A phenylalanine on a strand, close to a pair of prolines, marks this binding site on a cupin family protein from Alphaproteobacteria. The binder is a helical miniprotein of 88 residues. All structures here are models, so every effect on binding is a prediction rather than a measurement.

Target sequence: MQMEAGITATDAGLEGLAWNVVGQVYTPKLHSDNVFMWHAEVPADTFVPPHVHPTQDEWILVLSGTLEVDFGFETGNVTANKAGPGDVVRMPKGVAHAVFNRSGAGATCVFGVAPSRKLFDLFKALDGVTDPAELVRISALHEVDFLPPPDAQ

Starting binder: SRREAAERLLAEVDRKIEETRGNPRETRQYKGFRMAVFTYLYYSDRLPKPFQRAIPFEQFKAYLREVVERRPDSEMARLARRQLEALR

Modelled complex:
Amino acid sequence: MQMEAGITATDAGLEGLAWNVVGQVYTPKLHSDNVFMWHAEVPADTFVPPHVHPTQDEWILVLSGTLEVDFGFETGNVTANKAGPGDVVRMPKGVAHAVFNRSGAGATCVFGVAPSRKLFDLFKALDGVTDPAELVRISALHEVDFLPPPDAQ
Amino acid sequence: SRREAAERLLAEVDRKIEETRGNPRETRQYKGFRMAVFTYLYYSDRLPKPFQRAIPFEQFKAYLREVVERRPDSEMARLARRQLEALR
């Protein structure tokens, strides 16, 4: 899959898509085999549970509001790290992380992963899913592992 | 309680990490188990809404089931089965 040149408008998503995932709104902005980026509306008190992308680097560029990103699950020294507008959060392949908006207000950001792998299809499958067991099961089928990740994929 | 059972399990897994330090593969497996138990405990009292807490709970159960399925005759599986009973 190759990226097509163009502009995805502020209020638009690729293919007219917008997904409701874990109580957040994800709008895909660019997609190829090499990279996938989406805009996220992140309401107050929403949480992306601890997980790992074994095959992708991930990042967040914060546009508005404040996010807390938890790192340190590998050693048990978990810290919450605040990121505000203009900050870039790096979540490398194989590094566990969780994302929480505890600020009391909404936040917006752009996420990206490289390479794309199955993540676009994951968000399509998770759209509207409210059952935690289904969230975990479907995510594992799309190379997103809730903690801990399997030794052998 | 579920939390108390997981706290005991964490202590047992830490002992297993120490006991297996002569076998790097087995030690790595117990460190992964430790990560699962620790993550469940870390979030069990830090998420304000019940459905938020359900997510790390389902993650933990899924991991424990996988341990039992992959290595059913192992000591890890025995510990995982015991914890699965405590989570019922």

Each round swaps binder residues in the working design, the best one so far.

## Round 1: Gly32His

Gly32, in the binder's second helix, only grazes target Pro148. Calculations indicate that histidine here strongly favors complex formation, and it enters the working design. His32 lies against target Pro148 and Asp151 and hydrogen-bonds to the backbone of Pro149. It probably gives this loop a grip that glycine, lacking a side chain, cannot.

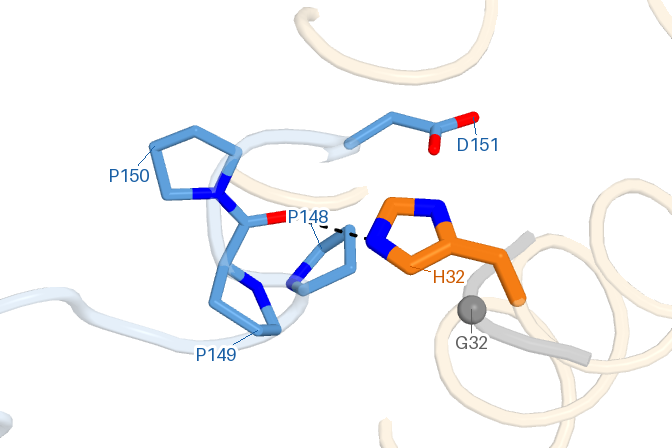
Gly32His beside target Pro148 to Asp151, with the old residue gray, the new one orange and the target blue. Throughout, dashed lines are the polar contacts of just the one model drawn; the text goes by what most predictions agree on, which may be fewer bonds.

## Round 2: Val67Ile

Val67, in the third helix, has no lasting contact with the target. If tested, the isoleucine variant is expected to trail the working design. Ile67 also stays clear, so contacts do not explain the loss.

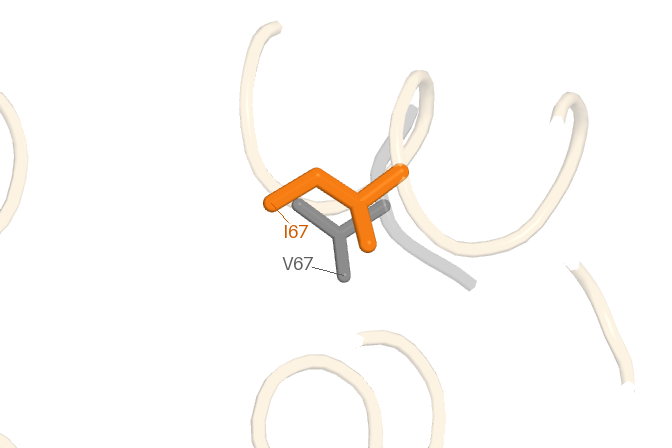
Val67Ile, with no target residue near enough to draw.

## Round 3: Glu66Lys

Neighboring Glu66 likewise sits off the interface. The predicted verdict on lysine is strongly destabilizing for binding. Lys66 finds no target partner either. Reversing the charge may disturb the binder's own electrostatics, but that is conjecture.

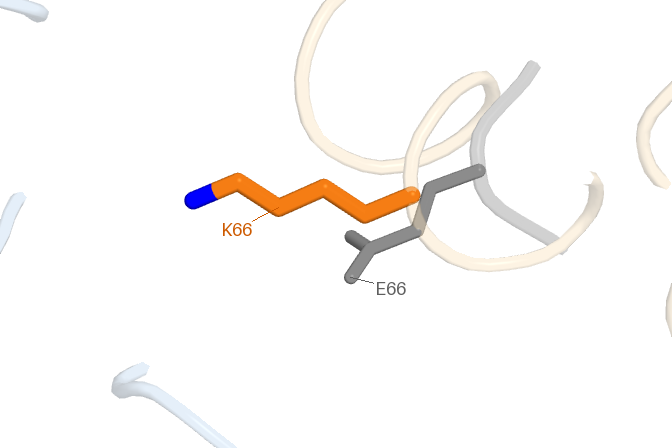
Glu66Lys, with no target residue within drawing range.

## Round 4: Arg28Glu

Arg28, in the second helix, rests on the target's terminal Gln153 and hydrogen-bonds to its backbone. With glutamate, the modeled interaction is undermined. Glu28 loses hold of the target, and His32 loses its hydrogen bond. A negative charge may suit this acidic tail poorly.

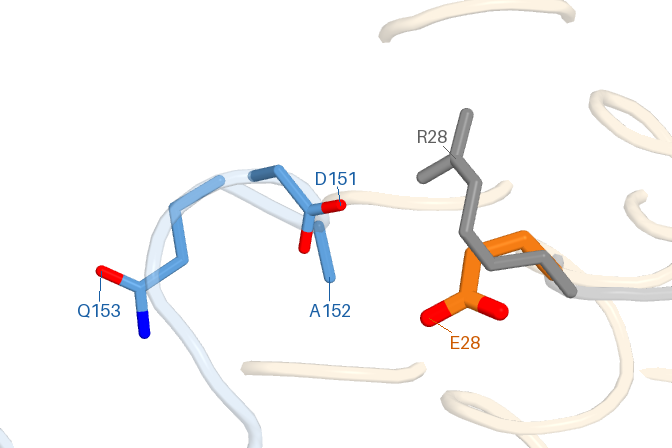
Arg28Glu near target Asp151, Ala152 and Gln153.

## Round 5: Leu47Trp, Pro48Ser, Tyr63Ile

In a binder loop, Leu47 lies against target Phe47 and Phe100, and Pro48 brushes the latter. Tyr63, in the third helix, rests on target Pro148. Calculations indicate that these swaps together strongly disfavor the complex. Trp47 keeps only target Phe47, Ser48 meets Asp45, and Ile63 stays on Pro148. Binder Gln52 trades its backbone hydrogen bond from target Asp45 to Val22. The loop may be reseated, though no single swap can be blamed.

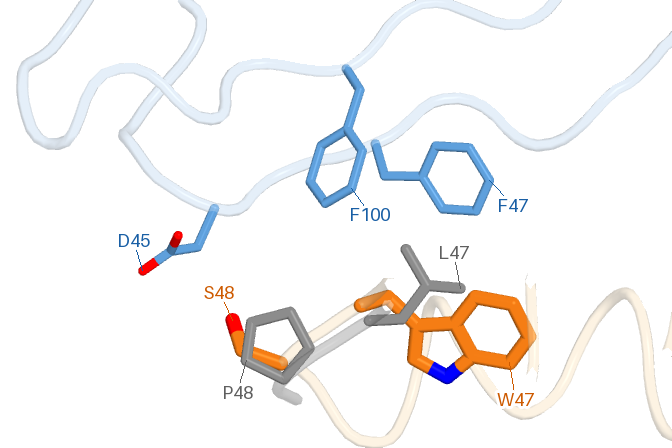
Leu47Trp and Pro48Ser beside target Asp45, Phe47 and Phe100.

## Round 6: Met35Ile, Pro56Met, Gln59Ile

Met35, in the second helix, touches target Leu147. In the third, Pro56 has no steady partner, while Gln59 meets target Val136 and Leu147. If tested, this variant should bind better than the working design, by prediction, and all three swaps are kept. Ile35 now contacts target Glu74 and Pro148, Met56 reaches Phe47, and Ile59 meets Pro49 and Phe146. Added nonpolar packing plausibly helps, but the credit is shared.

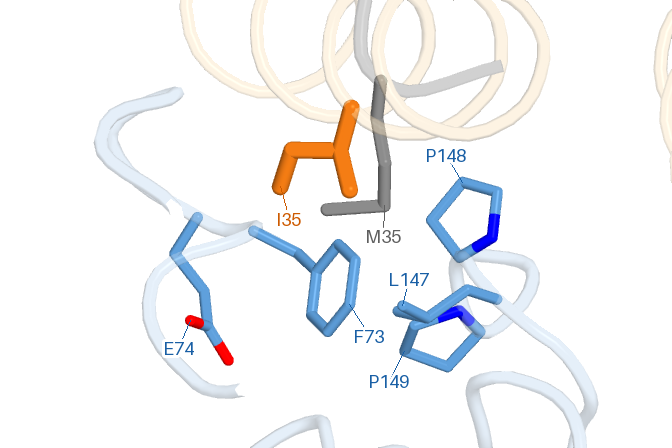
Met35Ile among target Phe73, Glu74 and Leu147 to Pro149.

## Round 7: Lys49Arg, Gln52Arg, Ile59Thr

Loop residue Lys49 forms a salt bridge with target Asp45. Gln52, in the third helix, hydrogen-bonds to that aspartate's backbone and touches target Phe47 and Phe100, while Ile59 contacts Pro49 and Phe146. The computed verdict is strongly destabilizing for binding. Both arginines disengage, and Thr59 merely skims target Val136 and Leu147. Losing polar and nonpolar anchors together probably accounts for this.

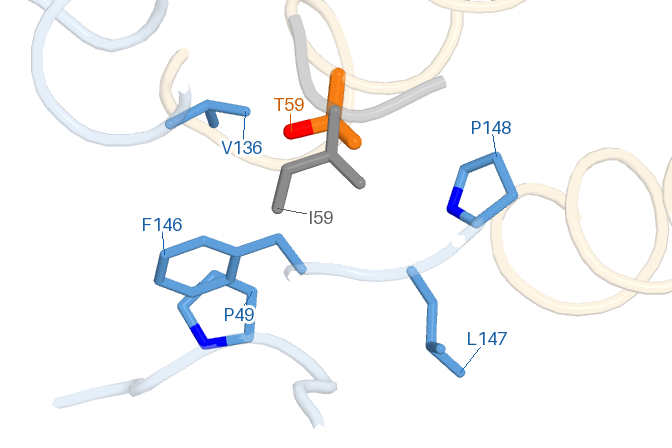
Ile59Thr near target Pro49, Val136 and Phe146 to Pro148.

## Round 8: Leu47Phe

Binder Leu47 still sits against target Phe47 and Phe100. With phenylalanine in its place, the predicted interaction is weakened. The new ring touches both partners, but binder Gln52 loses target Phe100. A bulkier, flatter side chain may fit less comfortably than leucine.

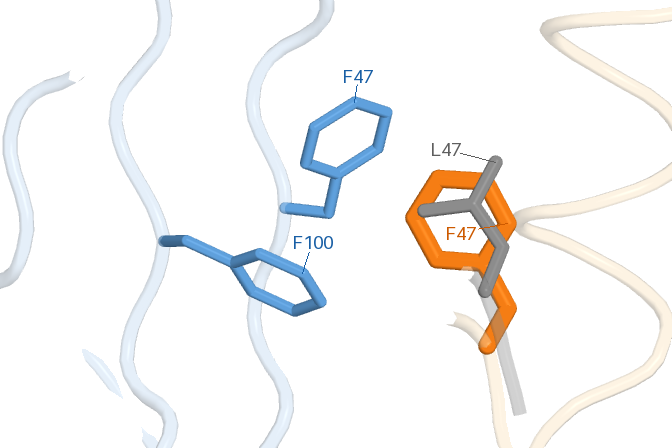
Leu47Phe against target Phe47 and Phe100.

## Round 9: Leu47Tyr

The same leucine, on the same two target rings, becomes tyrosine. Calculations indicate that this disfavors complex formation. Tyr47 makes no steady target contact. Every aromatic tried here appears in a losing variant, suggesting that shape matters more than added surface.

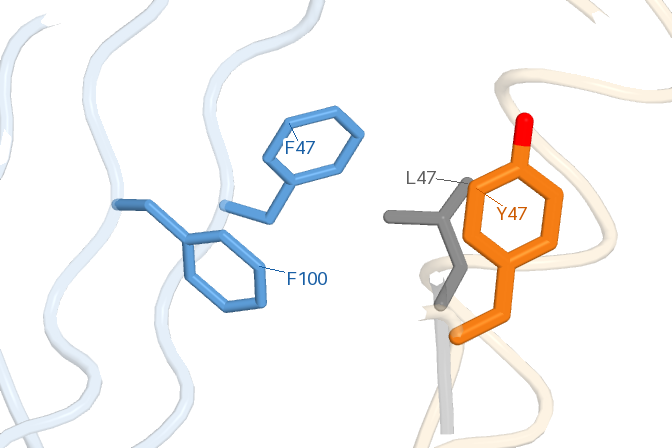
Leu47Tyr near target Phe47 and Phe100.

## Round 10: Arg28Glu

In the present working design, Arg28 forms a salt bridge with target Asp151. If tested, the glutamate variant is expected to come out about level, and arginine stays. Glu28 again loses contact, but this time His32 keeps its hydrogen bond. The salt bridge seems dispensable, and this swap's cost appears to depend on its surroundings.

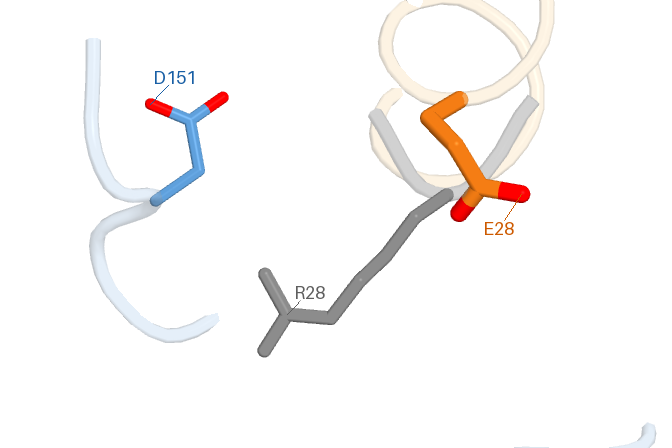
Arg28Glu near target Asp151.

## Round 11: Arg25His, Gln52Arg, Glu58Asp

Arg25, in the second helix, brushes target Gln153. Gln52 holds the target's Asp45 backbone, Phe47 and Phe100, while Glu58, in the third helix, touches Pro132 and Ala133. The predicted effect on binding is strongly destabilizing. His25 remains marginal, Arg52 keeps the hydrogen bond but leaves both rings, and the shorter Asp58 reaches only Pro132. Binder Ile59 also loses target Phe146. Thinner packing along the third helix is a likely cause.

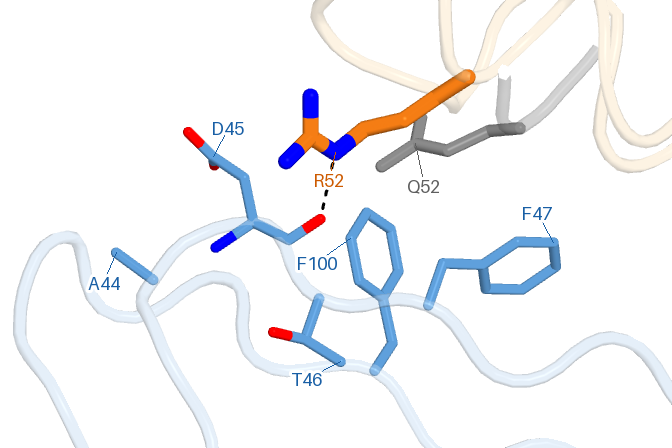
Gln52Arg beside target Ala44 to Phe47 and Phe100.

## Round 12: Arg34Leu, Ala36Ile, Met56Trp

In the second helix, Arg34 has no steady target partner and Ala36 touches target Pro148. Met56 rests on target Phe47. These swaps together undermine the modeled interaction. Leu34 stays clear, Ile36 meets target Leu147, and Trp56 moves to Pro49, Pro50 and Leu147. Binder Ile35 shifts and Phe38 loses target Val78, so extra bulk may be displacing the second helix.

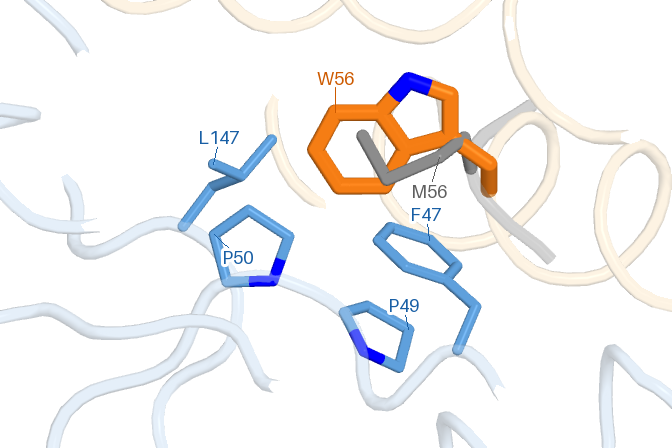
Met56Trp among target Phe47, Pro49, Pro50 and Leu147.

## Round 13: Gln52Arg

Gln52, which contacts the target's Asp45 backbone and both strand phenylalanines, now changes alone. Calculations indicate that arginine disfavors the complex. Arg52 retains the hydrogen bond and target Phe47 but loses Phe100. Its long, charged side chain probably fits poorly here, and may have contributed to the losses in rounds 7 and 11.

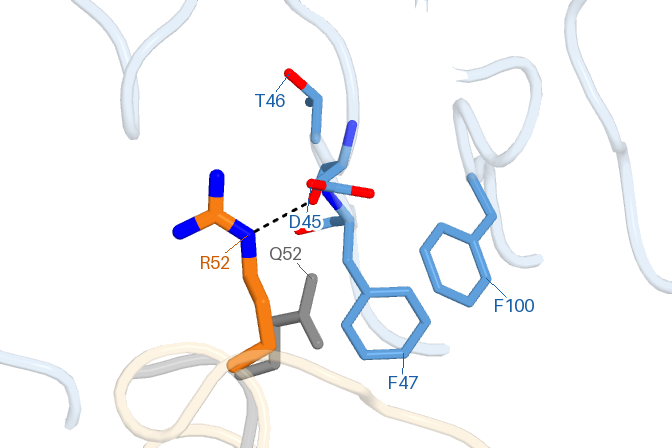
Gln52Arg beside target Asp45 to Phe47 and Phe100.

## Round 14: Tyr42Leu, Leu47Phe, Ile59Asn

Tyr42, in the second helix, rests on target Val78. Leu47 contacts target Phe47 and Phe100, and Ile59 contacts Pro49 and Phe146. If tested, this variant is predicted to fall far behind the working design. Leu42 loses contact, the new phenylalanine keeps both rings, and Asn59 exchanges target Pro49 for Val136. Leu47Phe is unfavorable alone, and the other two swaps probably compound that by reducing nonpolar packing.

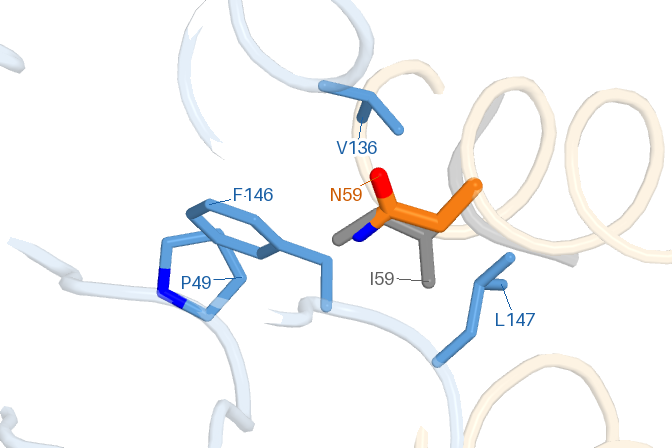
Ile59Asn near target Pro49, Val136, Phe146 and Leu147.

## Round 15: Tyr63Asn

Tyr63 lies against target Pro148. The computed verdict on asparagine is strongly stabilizing for binding, and the swap is kept. Asn63 hydrogen-bonds to the target's Phe146 backbone and touches Phe146 and Leu147. Binder His32 shifts its hydrogen bond from target Pro149 to Pro148. The small amide likely lets this loop settle closer while satisfying a backbone polar group.

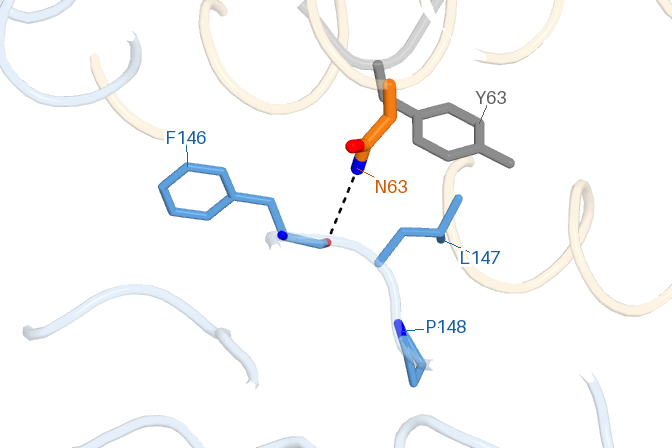
Tyr63Asn beside target Phe146, Leu147 and Pro148.

## What the target wants

The best design carries Gly32His, Met35Ile, Pro56Met, Gln59Ile and Tyr63Asn. It is predicted to bind far better than the start, with a confidently modeled interface.

Final binder: SRREAAERLLAEVDRKIEETRGNPRETRQYKHFRIAVFTYLYYSDRLPKPFQRAIMFEIFKANLREVVERRPDSEMARLARRQLEALR

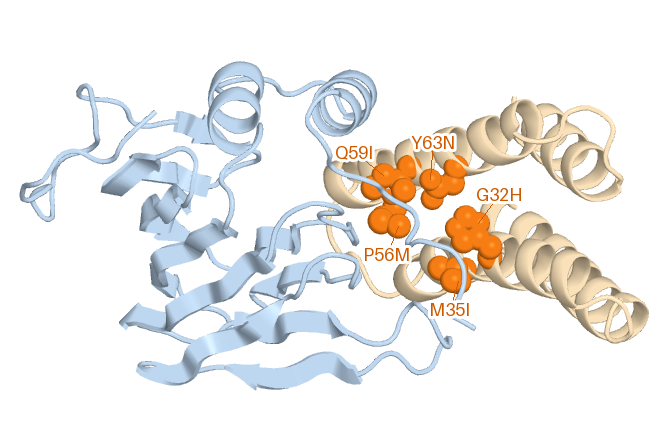
The final complex, with the target pale blue, the binder pale orange and changed side chains as orange spheres.

The predictions favor polar side chains that reach the backbone of the target's C-terminal loop, as binder His32 and Asn63 do. Between them, they favor nonpolar packing from Ile35, Met56 and Ile59, supported only as a group. At the target's Phe47 and Asp45, they favor binder Leu47 and Gln52.

Binder Phe38 and Tyr42 cover target Val78, Tyr43 hydrogen-bonds to target Asp70, and Phe51, Ile55 and Glu58 surround target Pro132, though none is tested alone.

The predictions disfavor aromatics at binder position 47 and arginine at 52 and, less certainly, extra bulk at 36 and 56 or small polar residues at 59. They also warn against Glu66Lys and Val67Ile, although neither position touches the target.